How can a binder grip a site made largely of loops, where prolines and other nonpolar side chains lie among charged and polar groups? Covering a nonpolar surface releases water, but burying a polar group is costly unless it finds a new partner. The target posing this problem is a peptidylprolyl isomerase from Sphingomonadales, and the binder is a 126-residue nanobody.

Target sequence: MARKISTPKTAVELQTDLGVVTIAIYEKEAPASSGAFLSQVRGERYDGGSFFRTVRPDNDRSEHPIEVTQALVREDGQPIAERPITHEDTSRTGLRHVDGAVSLPRAGLGTTSATSFFISIGAQPALDHGGQRNPDGQGFAVFGRVICGMDVVRRIQALPITADSPAPAMNGQILEKPVRILSARVTQARCAKG

Starting nanobody: EVQLVESGGGLVQAGDSLRLSCTASGRTSGNHLSAWFRQAPGKEREFVSVINTLIGFMDYADSVRGRFSISADSAKNTVYLQMNSLKPEDTAVYYCAVDKLTQERLRRFKEEDLHWGQGTQVTVSS

Modelled complex:
């Protein structure tokens, strides 16, 4: 049975060094994931954070390639308490990794964290439930969608990468100069007027 | 100061499995990057696996990829190494380590910046 995707009322506006990105939040479809993300935003932990990783066809060594850019909270050495986040995969929510989809990363099941997020550039079905980017086939939780500033996201994806990486899996995927998130604020799900 | 205690080592036969645990105590909440290393007699210590729970990242040495898996339980401050299909070549002391400056070291940790456990012996007989 096809599920109707709600019209979000809540968004997060990211002020970045390269411009504004506005993310609509699917609170109805992905309440655990969106709630965890909004908690980090309301706690101002993304202020001073950055986009630090980019994945594109020329730097992804996986047999299941993706195109994303990834951001994280401010690196100030302070501990971050985080409650476990129920994995809200795309088969449960009816959301999919379409262009501009915003998702929570994880290492394995049970490690989902809202202290980082990534944005899909183009459709990324390898990240949906049943996709094989992660061998367990459980995909990643979509909780939002970029509604304004996707041009900024594409610019971040295209930025220069450093060859220097201590971890082979991320070799060639780290931005040479991270793009700073100056602030992240909860707002209405619409673009700011010019 | 963080303290690390490894457990789960022992003597097993080739083809067997073992699960190593590394439990952290003290100042643990800022340590999102944990790693396993091993050292066989007469050899240099070598990287086995790493997990970074801040950004959702895992990696493995080629010699163990597909056989070993790293995982974490943040509620217990514990990192695990599941070792399957063990070979005599896996015989070593296994060390757990955490990065001292985890937030700034997401991509560029060095062994000199790690806190180390005391190690647990794994012996795989043929």
């Amino acid at each position: 049975m096809a599920r109707k995707i709600s019209t979000p009322k809540t968004a997060v506006e990211l002020q970045t060094d390269l411009g504004v990105v506005t993310i609509a939040i699917y609170e109805k479809e992905a309440p655990a994931s969106s709630g965890a993300f909004l908690s980090q935003v309301r706690g101002e932990r993304y202020d001073g954070g950055s986009f630090f990783r980019t994945v594109r066809p020329d730097n992804d060594r996986s047999e299941h390639p993706i195109e994303v850019t990834q951001a994280l909270v401010r690196e100030d050495g302070q501990p971050i308490a985080e409650r476990p986040i129920t994995h809200e995969d795309t088969s449960r929510t009816g959301l999919r990794h379409v262009d501009g989809a915003v998702s929570l990363p994880r290492a394995g099941l049970g490690t989902t964290s809202a202290t980082s997020f990534f944005i899909s550039i183009g459709a990324q079905p390898a990240l949906d439930h049943g996709g094989q980017r992660n061998p367990d086939g459980q995909g990643f939780a979509v909780f939002g969608r970029v509604i304004c500033g996707m041009d900024v996201v594409r610019r971040i994806q295209a930025l220069p990468i450093t060859a220097d990486s201590p971890a082979p899996a991320m070799n060639g995927q780290i931005l040479e100069k991270p793009v700073r998130i100056l602030s992240a604020r909860v707002t209405q799900a619409r673009c700011a007027k010019g | 100061e963080v303290q690390l205690v490894e457990s789960g080592g022992g003597l097993v036969q080739a083809g067997d499995s073992l699960r190593l645990s590394c439990t952290a105590s003290g100042r643990t909440s800022g340590n999102h990057l944990s790693a396993w290393f091993r050292q066989a007699p007469g050899k240099e210590r070598e990287f086995v696996s790493v997990i970074n729970t801040l950004i959702g990242f895992m990696d493995y040495a080629d010699s163990v990829r597909g056989r070993f898996s790293i995982s974490a339980d943040s509620a217990k401050n514990t990192v695990y190494l599941q070792m399957n299909s063990l070979k005599p070549e896996d015989t070593a002391v296994y060390y757990c380590a955490v990065d001292k400056l985890t937030q700034e070291r997401l991509r560029r940790f060095k062994e000199e910046d790690l806190h180390w456990g005391q190690g647990t012996q794994v012996t795989v007989s043929s």

All structures and binding outcomes here are computed predictions, not measurements. Numbering is sequential along each chain and follows no antibody scheme. Each trial alters the template, the best design so far.

## Trial 1

Binder Gly56 grazes target Arg106 and Ala107, while binder Gln103 and Arg107 rest on target Glu75 and Pro166, respectively. Is G56W+Q103N+R107F predicted to improve on the starting design?

No, it is a large predicted step backward. The model finds no reliable placement for the nanobody, leaving no contacts to interpret. Tryptophan may not fit where glycine sat, but the three changes cannot be separated.

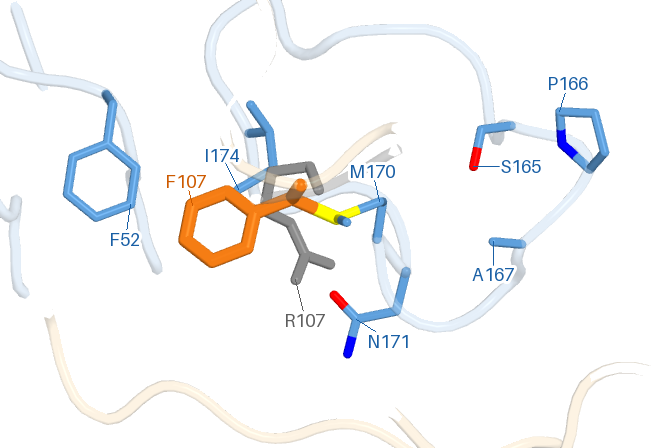
R107F near target Phe52, Pro166 and Ile174, with the old side chain gray, the new one orange and target residues blue. Each close-up shows one of several predicted models, with close polar atoms joined by dashes; the discussion ignores those that don't recur across predictions.

## Trial 2

Binder Arg107 lies against target Pro166, and binder Ser29 and Arg108 brush target Pro79 and Asp164. Does S29A+R107D+R108K give the target a stronger partner?

No, a roughly equivalent one is predicted, and the template stays. Ala29 settles on target Pro79, Asp107 hydrogen-bonds to target Ser165 and meets Ile174, and Lys108 skims target Pro166. The new contacts may simply offset the old.

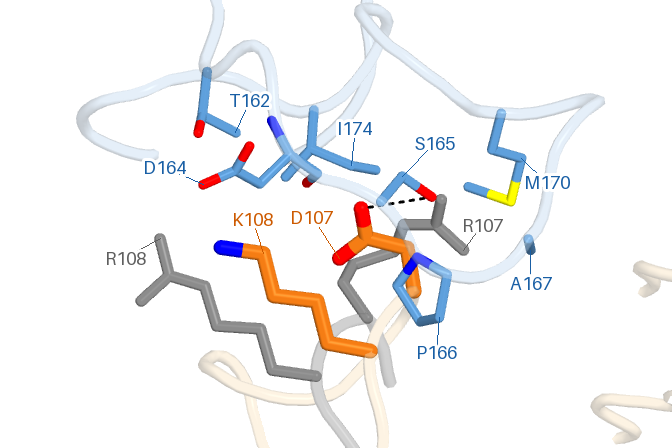
R107D+R108K beside target Asp164, Ser165, Pro166 and Ile174.

## Trial 3

Binder Phe57, in CDR2, covers target Ala167, Ala169 and Met170, while binder Ser29 and Arg108 only graze the target. Does S29F+F57W+R108M reduce the binder's hold?

Yes, the modelled hold is reduced. Trp57 keeps the same partners and Met108 reaches target Ser165 and Pro166, but Phe29 finds nothing lasting. The nanobody shifts, and binder Ile55 and Gln103 lose target Leu72 and Glu75. Added bulk may be displacing it.

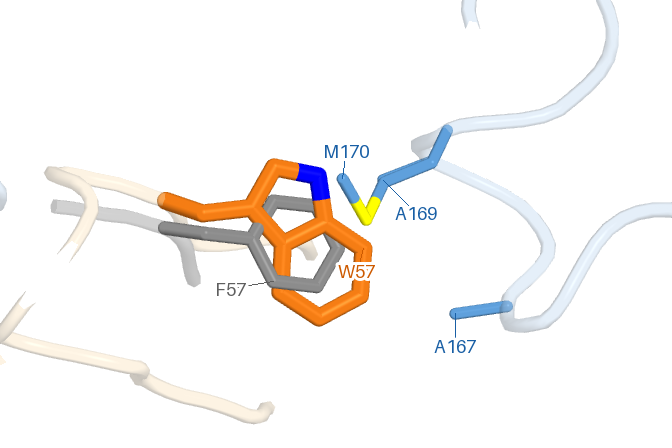
F57W against target Ala167, Ala169 and Met170.

## Trial 4

Binder Gly30, in CDR1, just reaches target Pro79. Would dropping G30S mean missing a better binder?

No, it is predicted to bind about the same and is left behind. Ser30 has no stable target partner, so its hydroxyl apparently adds little. Binder Ile55 and Gln103 again lose target Leu72 and Glu75, suggesting that those losses alone do not explain the previous trial.

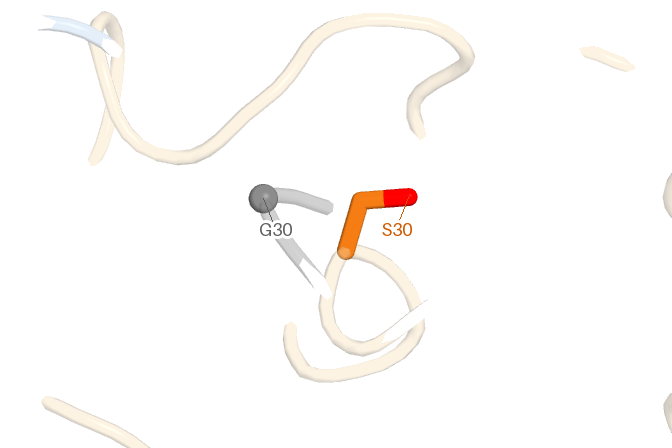
G30S, with no target residue near enough to draw.

## Trial 5

Binder Phe109, in CDR3, lightly touches target Pro166. Is F109Y a gain or a loss for binding?

Seemingly neither: the prediction is a wash, and the template stands. Tyr109 sits more fully on the proline, a common pairing for aromatic rings, but binder Gln103 leaves target Glu75. The effects may cancel.

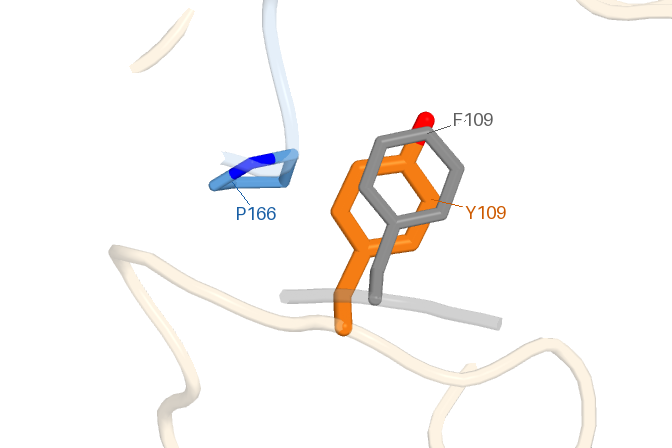
F109Y next to target Pro166.

## Trial 6

Binder Gln103, in CDR3, leans on target Glu75. How does Q103V affect the thermodynamic favourability of binding?

Predicted favourability goes up, and this variant becomes the template. Val103 nestles against target Phe52, Glu75 and Pro178, with a backbone hydrogen bond to Glu75. Binder Leu106 gains target Ile174, although binder Leu54 loses a hydrogen bond to target Thr115. A compact nonpolar side chain probably suits the phenylalanine and proline rings better than a flexible amide does.

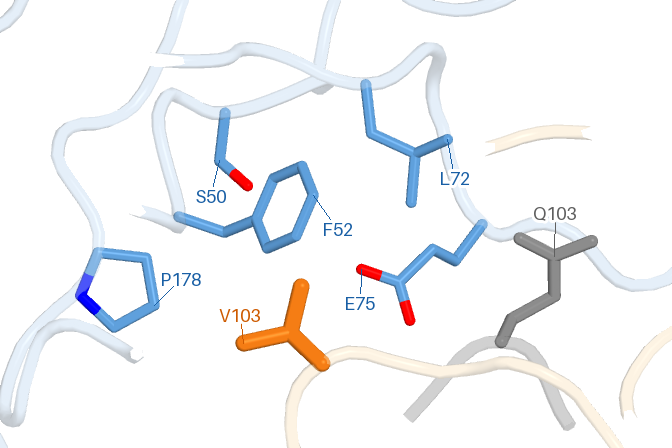
Q103V among target Phe52, Glu75 and Pro178, with the old binder laid onto the new pose.

## Trial 7

Binder Thr53 touches target Thr111, and binder Asp59 meets target Pro168 and Ala169, hydrogen-bonding to the latter's backbone. Binder Val103 has the partners just described. Is T53Y+D59S+V103M expected to be an improvement?

No, the model puts it a step backward. Met103 retains valine's contacts, but Tyr53 only skims target Thr111 and Ser113, and Ser59 disengages. Serine may be too short to replace aspartate's hydrogen bond, though that change is not tested alone.

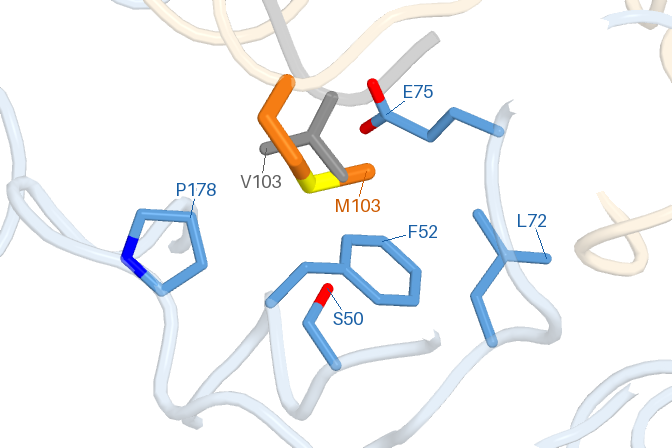
V103M beside target Phe52, Glu75 and Pro178.

## Trial 8

Binder Ser29 now rests on target Pro79, binder Gly56 brushes target Pro105 through Ala107, and binder Phe57 covers target Ala167 and Met170. Does S29D+G56A+F57I loosen the hold?

Yes, the predicted hold weakens. Ala56 presses on target Pro105 and Arg106, Ile57 keeps only target Met170, and Asp29 has no lasting partner. Isoleucine may cover this surface less well than a flat ring, although the other changes could contribute.

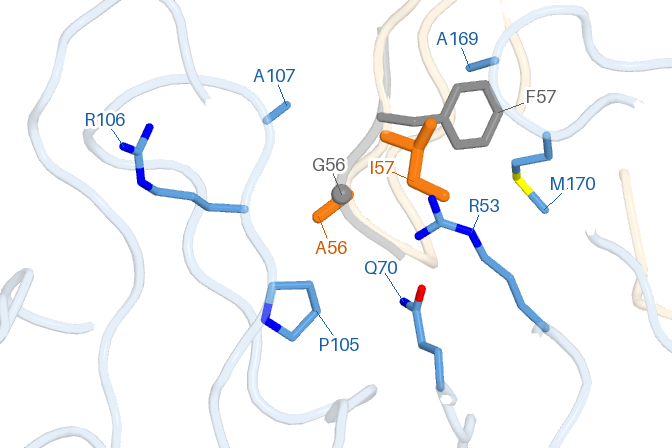
G56A+F57I near target Pro105, Arg106, Ala107 and Met170.

## Trial 9

Binder Leu106, in CDR3, sits against target Phe52, Pro166 and Ile174. Would discarding L106E mean missing a better binder?

No, it can go, because computed binding declines. Glu106 makes no stable contact, and binder Val103 loses target Phe52 and Pro178. Gains at binder Leu54 do not compensate. A carboxylate is costly to bury among nonpolar groups, so it probably turns toward water and unsettles the loop.

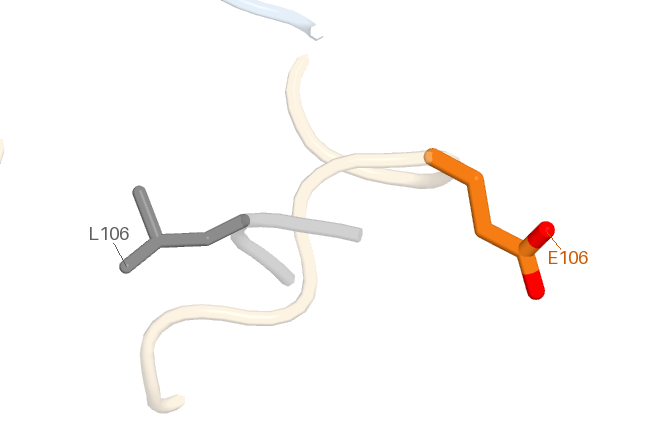
L106E, with the old binder overlaid on the new pose and no target residue close enough to draw.

## Trial 10

Binder Asn52, in CDR2, scarcely meets target Ala107. Is N52M a gain or a loss?

It is a predicted gain and joins the template. Met52 lightly touches target Pro166 and Met170, and binder Leu54 gains a backbone hydrogen bond to target Ser113. Methionine may suit these nonpolar neighbours or help seat the loop, but such faint contacts explain the result only partly.

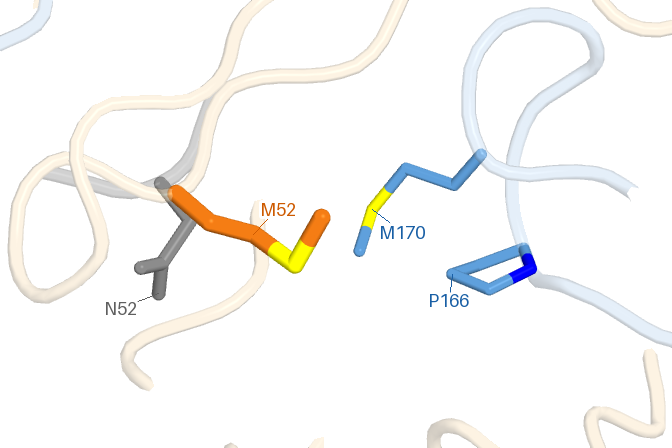
N52M near target Pro166 and Met170.

## Trial 11

Binder His32, in CDR1, lies on target Gln78 and hydrogen-bonds to the backbone of Pro79. How does H32Y affect the favourability of binding?

It is essentially unaffected in the model, so histidine stays. Tyr32 has no steady partner, and some CDR3 contacts rearrange. Histidine's hydrogen bond may be worth little more than one to water.

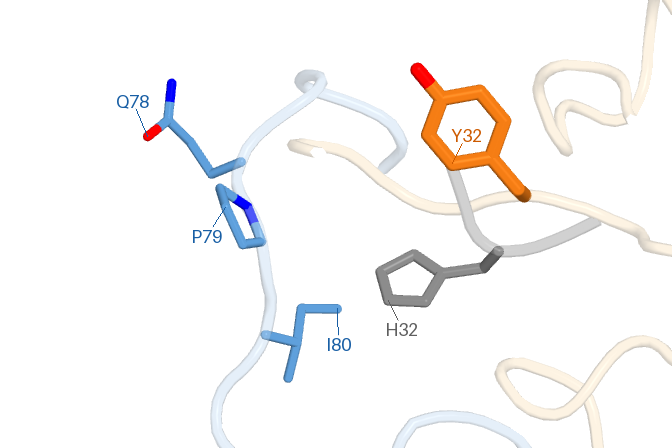
H32Y alongside target Gln78, Pro79 and Ile80.

## Trial 12

Binder Thr53 meets target Thr111, while binder Val103 and Leu106 together cover target Phe52, Pro166, Ile174 and Pro178. Is T53M+V103N+L106G predicted to improve on the template?

No, it is a predicted setback. Met53 makes only glancing contacts, and Asn103 and Gly106 both disengage. The nanobody shifts, forming a salt bridge between its Arg107 and target Glu75. That pairing presumably cannot repay the lost nonpolar packing.

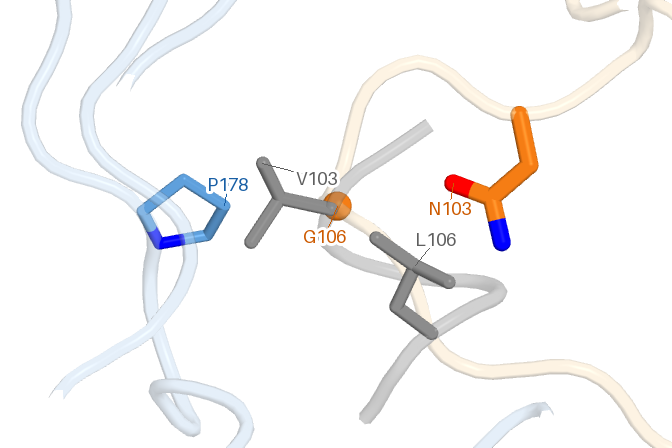
V103N+L106G near target Pro178, with the old binder superimposed on the new pose.

## Trial 13

Binder Thr53 touches target Thr111, and binder Phe109 covers target Ser165 and Pro166. Binder Leu54 rests on target Gln78, Pro79 and Glu82, with a backbone hydrogen bond to Ser113. Does T53I+L54F+F109H give the target a stronger partner?

No, a far weaker one is predicted. Ile53 keeps target Thr111, but Phe54 trades leucine's contacts for a backbone hydrogen bond to target Thr115, and His109 merely brushes target Pro166 and Ala167. Poorer packing in two loops at once may explain the size of the loss.

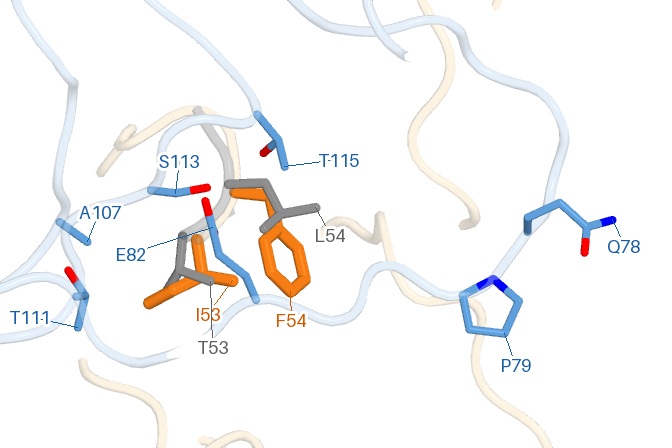
T53I+L54F near target Pro79, Glu82, Thr111 and Thr115.

## Trial 14

Binder Ser29 and Lys100 graze target Ile80 and Glu75, and binder Phe109 lies on target Ser165 and Pro166. Does S29D+K100R+F109Y reduce the hold?

No, the modelled hold becomes firmer, and all three changes enter the template. Asp29 rests on target Pro79, Arg100 has no lasting target contact, and Tyr109 keeps phenylalanine's partners. The contacts offer no clear cause. On earlier templates F109Y alone is neutral and S29D belongs to a losing set, so credit stays with the combination.

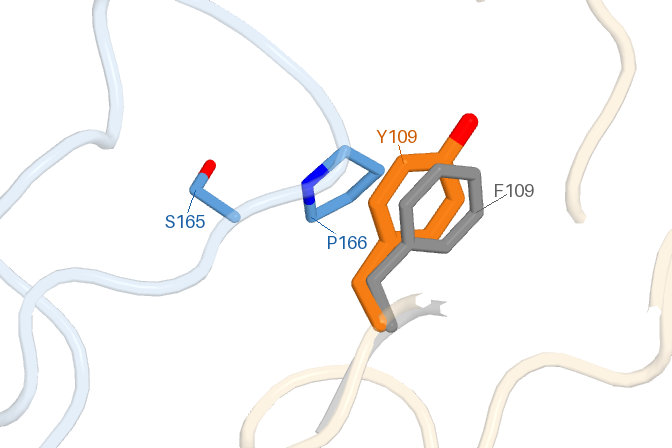
F109Y against target Ser165 and Pro166.

## Trial 15

Binder Ile55 fits against target Phe52, Leu72 and Ser116, with a backbone hydrogen bond to Gln70. Binder Leu106 touches target Phe52 and Pro166, and binder Arg107 lies along target Ile174, Glu176 and Pro178, hydrogen-bonding to the Glu176 backbone. Would dropping I55R+L106V+R107V mean missing a better binder?

No, predicted binding declines steeply, and no dependable complex emerges. Arginine probably fits poorly in isoleucine's largely nonpolar niche, while the shorter valines may fail to reach their partners.

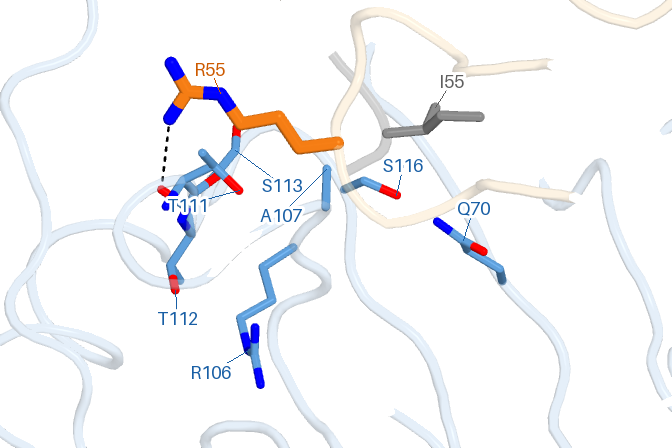
I55R near target Gln70, Ser113 and Ser116.

## Trial 16

Binder Ser34, in CDR1, has no regular contact with the target. Is S34A a gain or a loss?

The model indicates a loss. Ala34 makes no steady contact either, yet binder Leu33 and Met52 lose target Pro166, and binder Val50 loses target Ala167. The serine hydroxyl may help position these residues from within the nanobody.

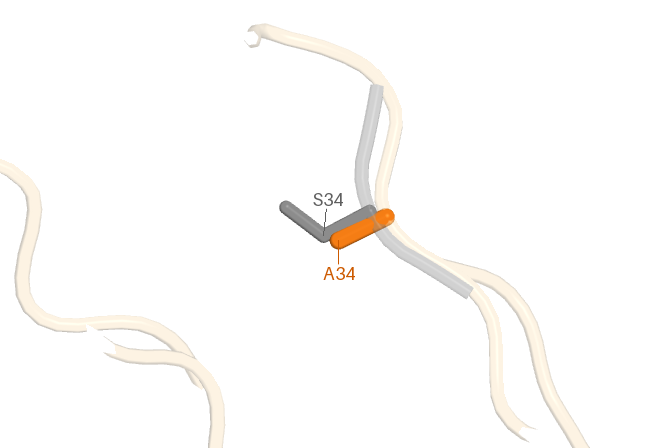
S34A, with no target residue within drawing distance.

## Trial 17

Binder Thr53 now only brushes target Glu82 and Ser113. How does T53R affect the favourability of binding?

Predicted favourability is about unchanged, and threonine stays. Arg53 forms a salt bridge with target Glu82 and a backbone hydrogen bond to Ser113, while binder Arg107 loses target Ile174. Shedding water and immobilising a long side chain may consume what the new bonds provide.

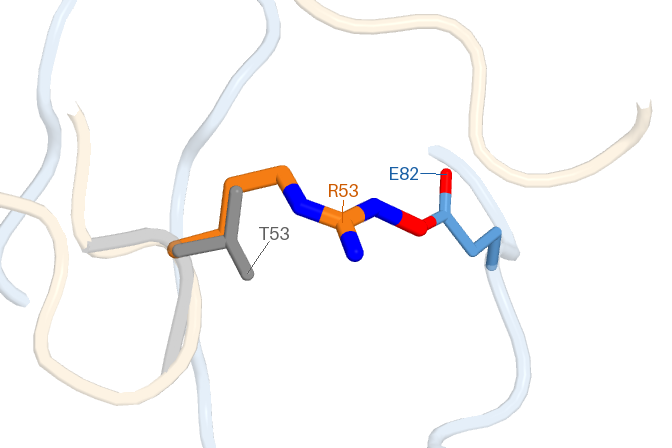
T53R beside target Glu82.

## The resulting design

The best design carries S29D+N52M+K100R+Q103V+F109Y. It is predicted to bind far better than the start, with a confidently modelled interface.

Final sequence: EVQLVESGGGLVQAGDSLRLSCTASGRTDGNHLSAWFRQAPGKEREFVSVIMTLIGFMDYADSVRGRFSISADSAKNTVYLQMNSLKPEDTAVYYCAVDRLTVERLRRYKEEDLHWGQGTQVTVSS

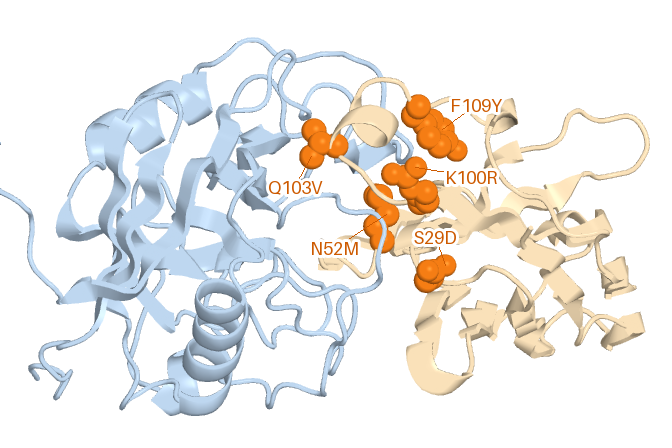
The whole final complex, with the target pale blue, the binder pale orange and side chains that differ from the start as orange spheres.

The predictions favor nonpolar cover for target Phe52 and its neighbours, supplied by binder Ile55, Val103 and Leu106. Single changes support valine over glutamine at 103 and leucine over glutamate at 106, while the case for Ile55 rests on its contacts and a combined trial. Along target Ser165 through Met170, the favored design places the rings of binder Phe57 and Tyr109 and the flexible nonpolar chain of Met52.

Its hydrogen bonds largely involve backbone atoms. Binder Asp59 and Arg107 reach the main chain of target Ala169 and Glu176, and binder Leu54, Ile55 and Gly56 anchor CDR2. The predictions also favor keeping binder Ser34, apparently for indirect support.

They argue against charged or polar side chains facing target Phe52 and, less certainly because the changes come in groups, against extra bulk at binder positions 54, 56 and 57. A new salt bridge to target Glu82 brings no clear predicted benefit, so preserving the close nonpolar fit comes first.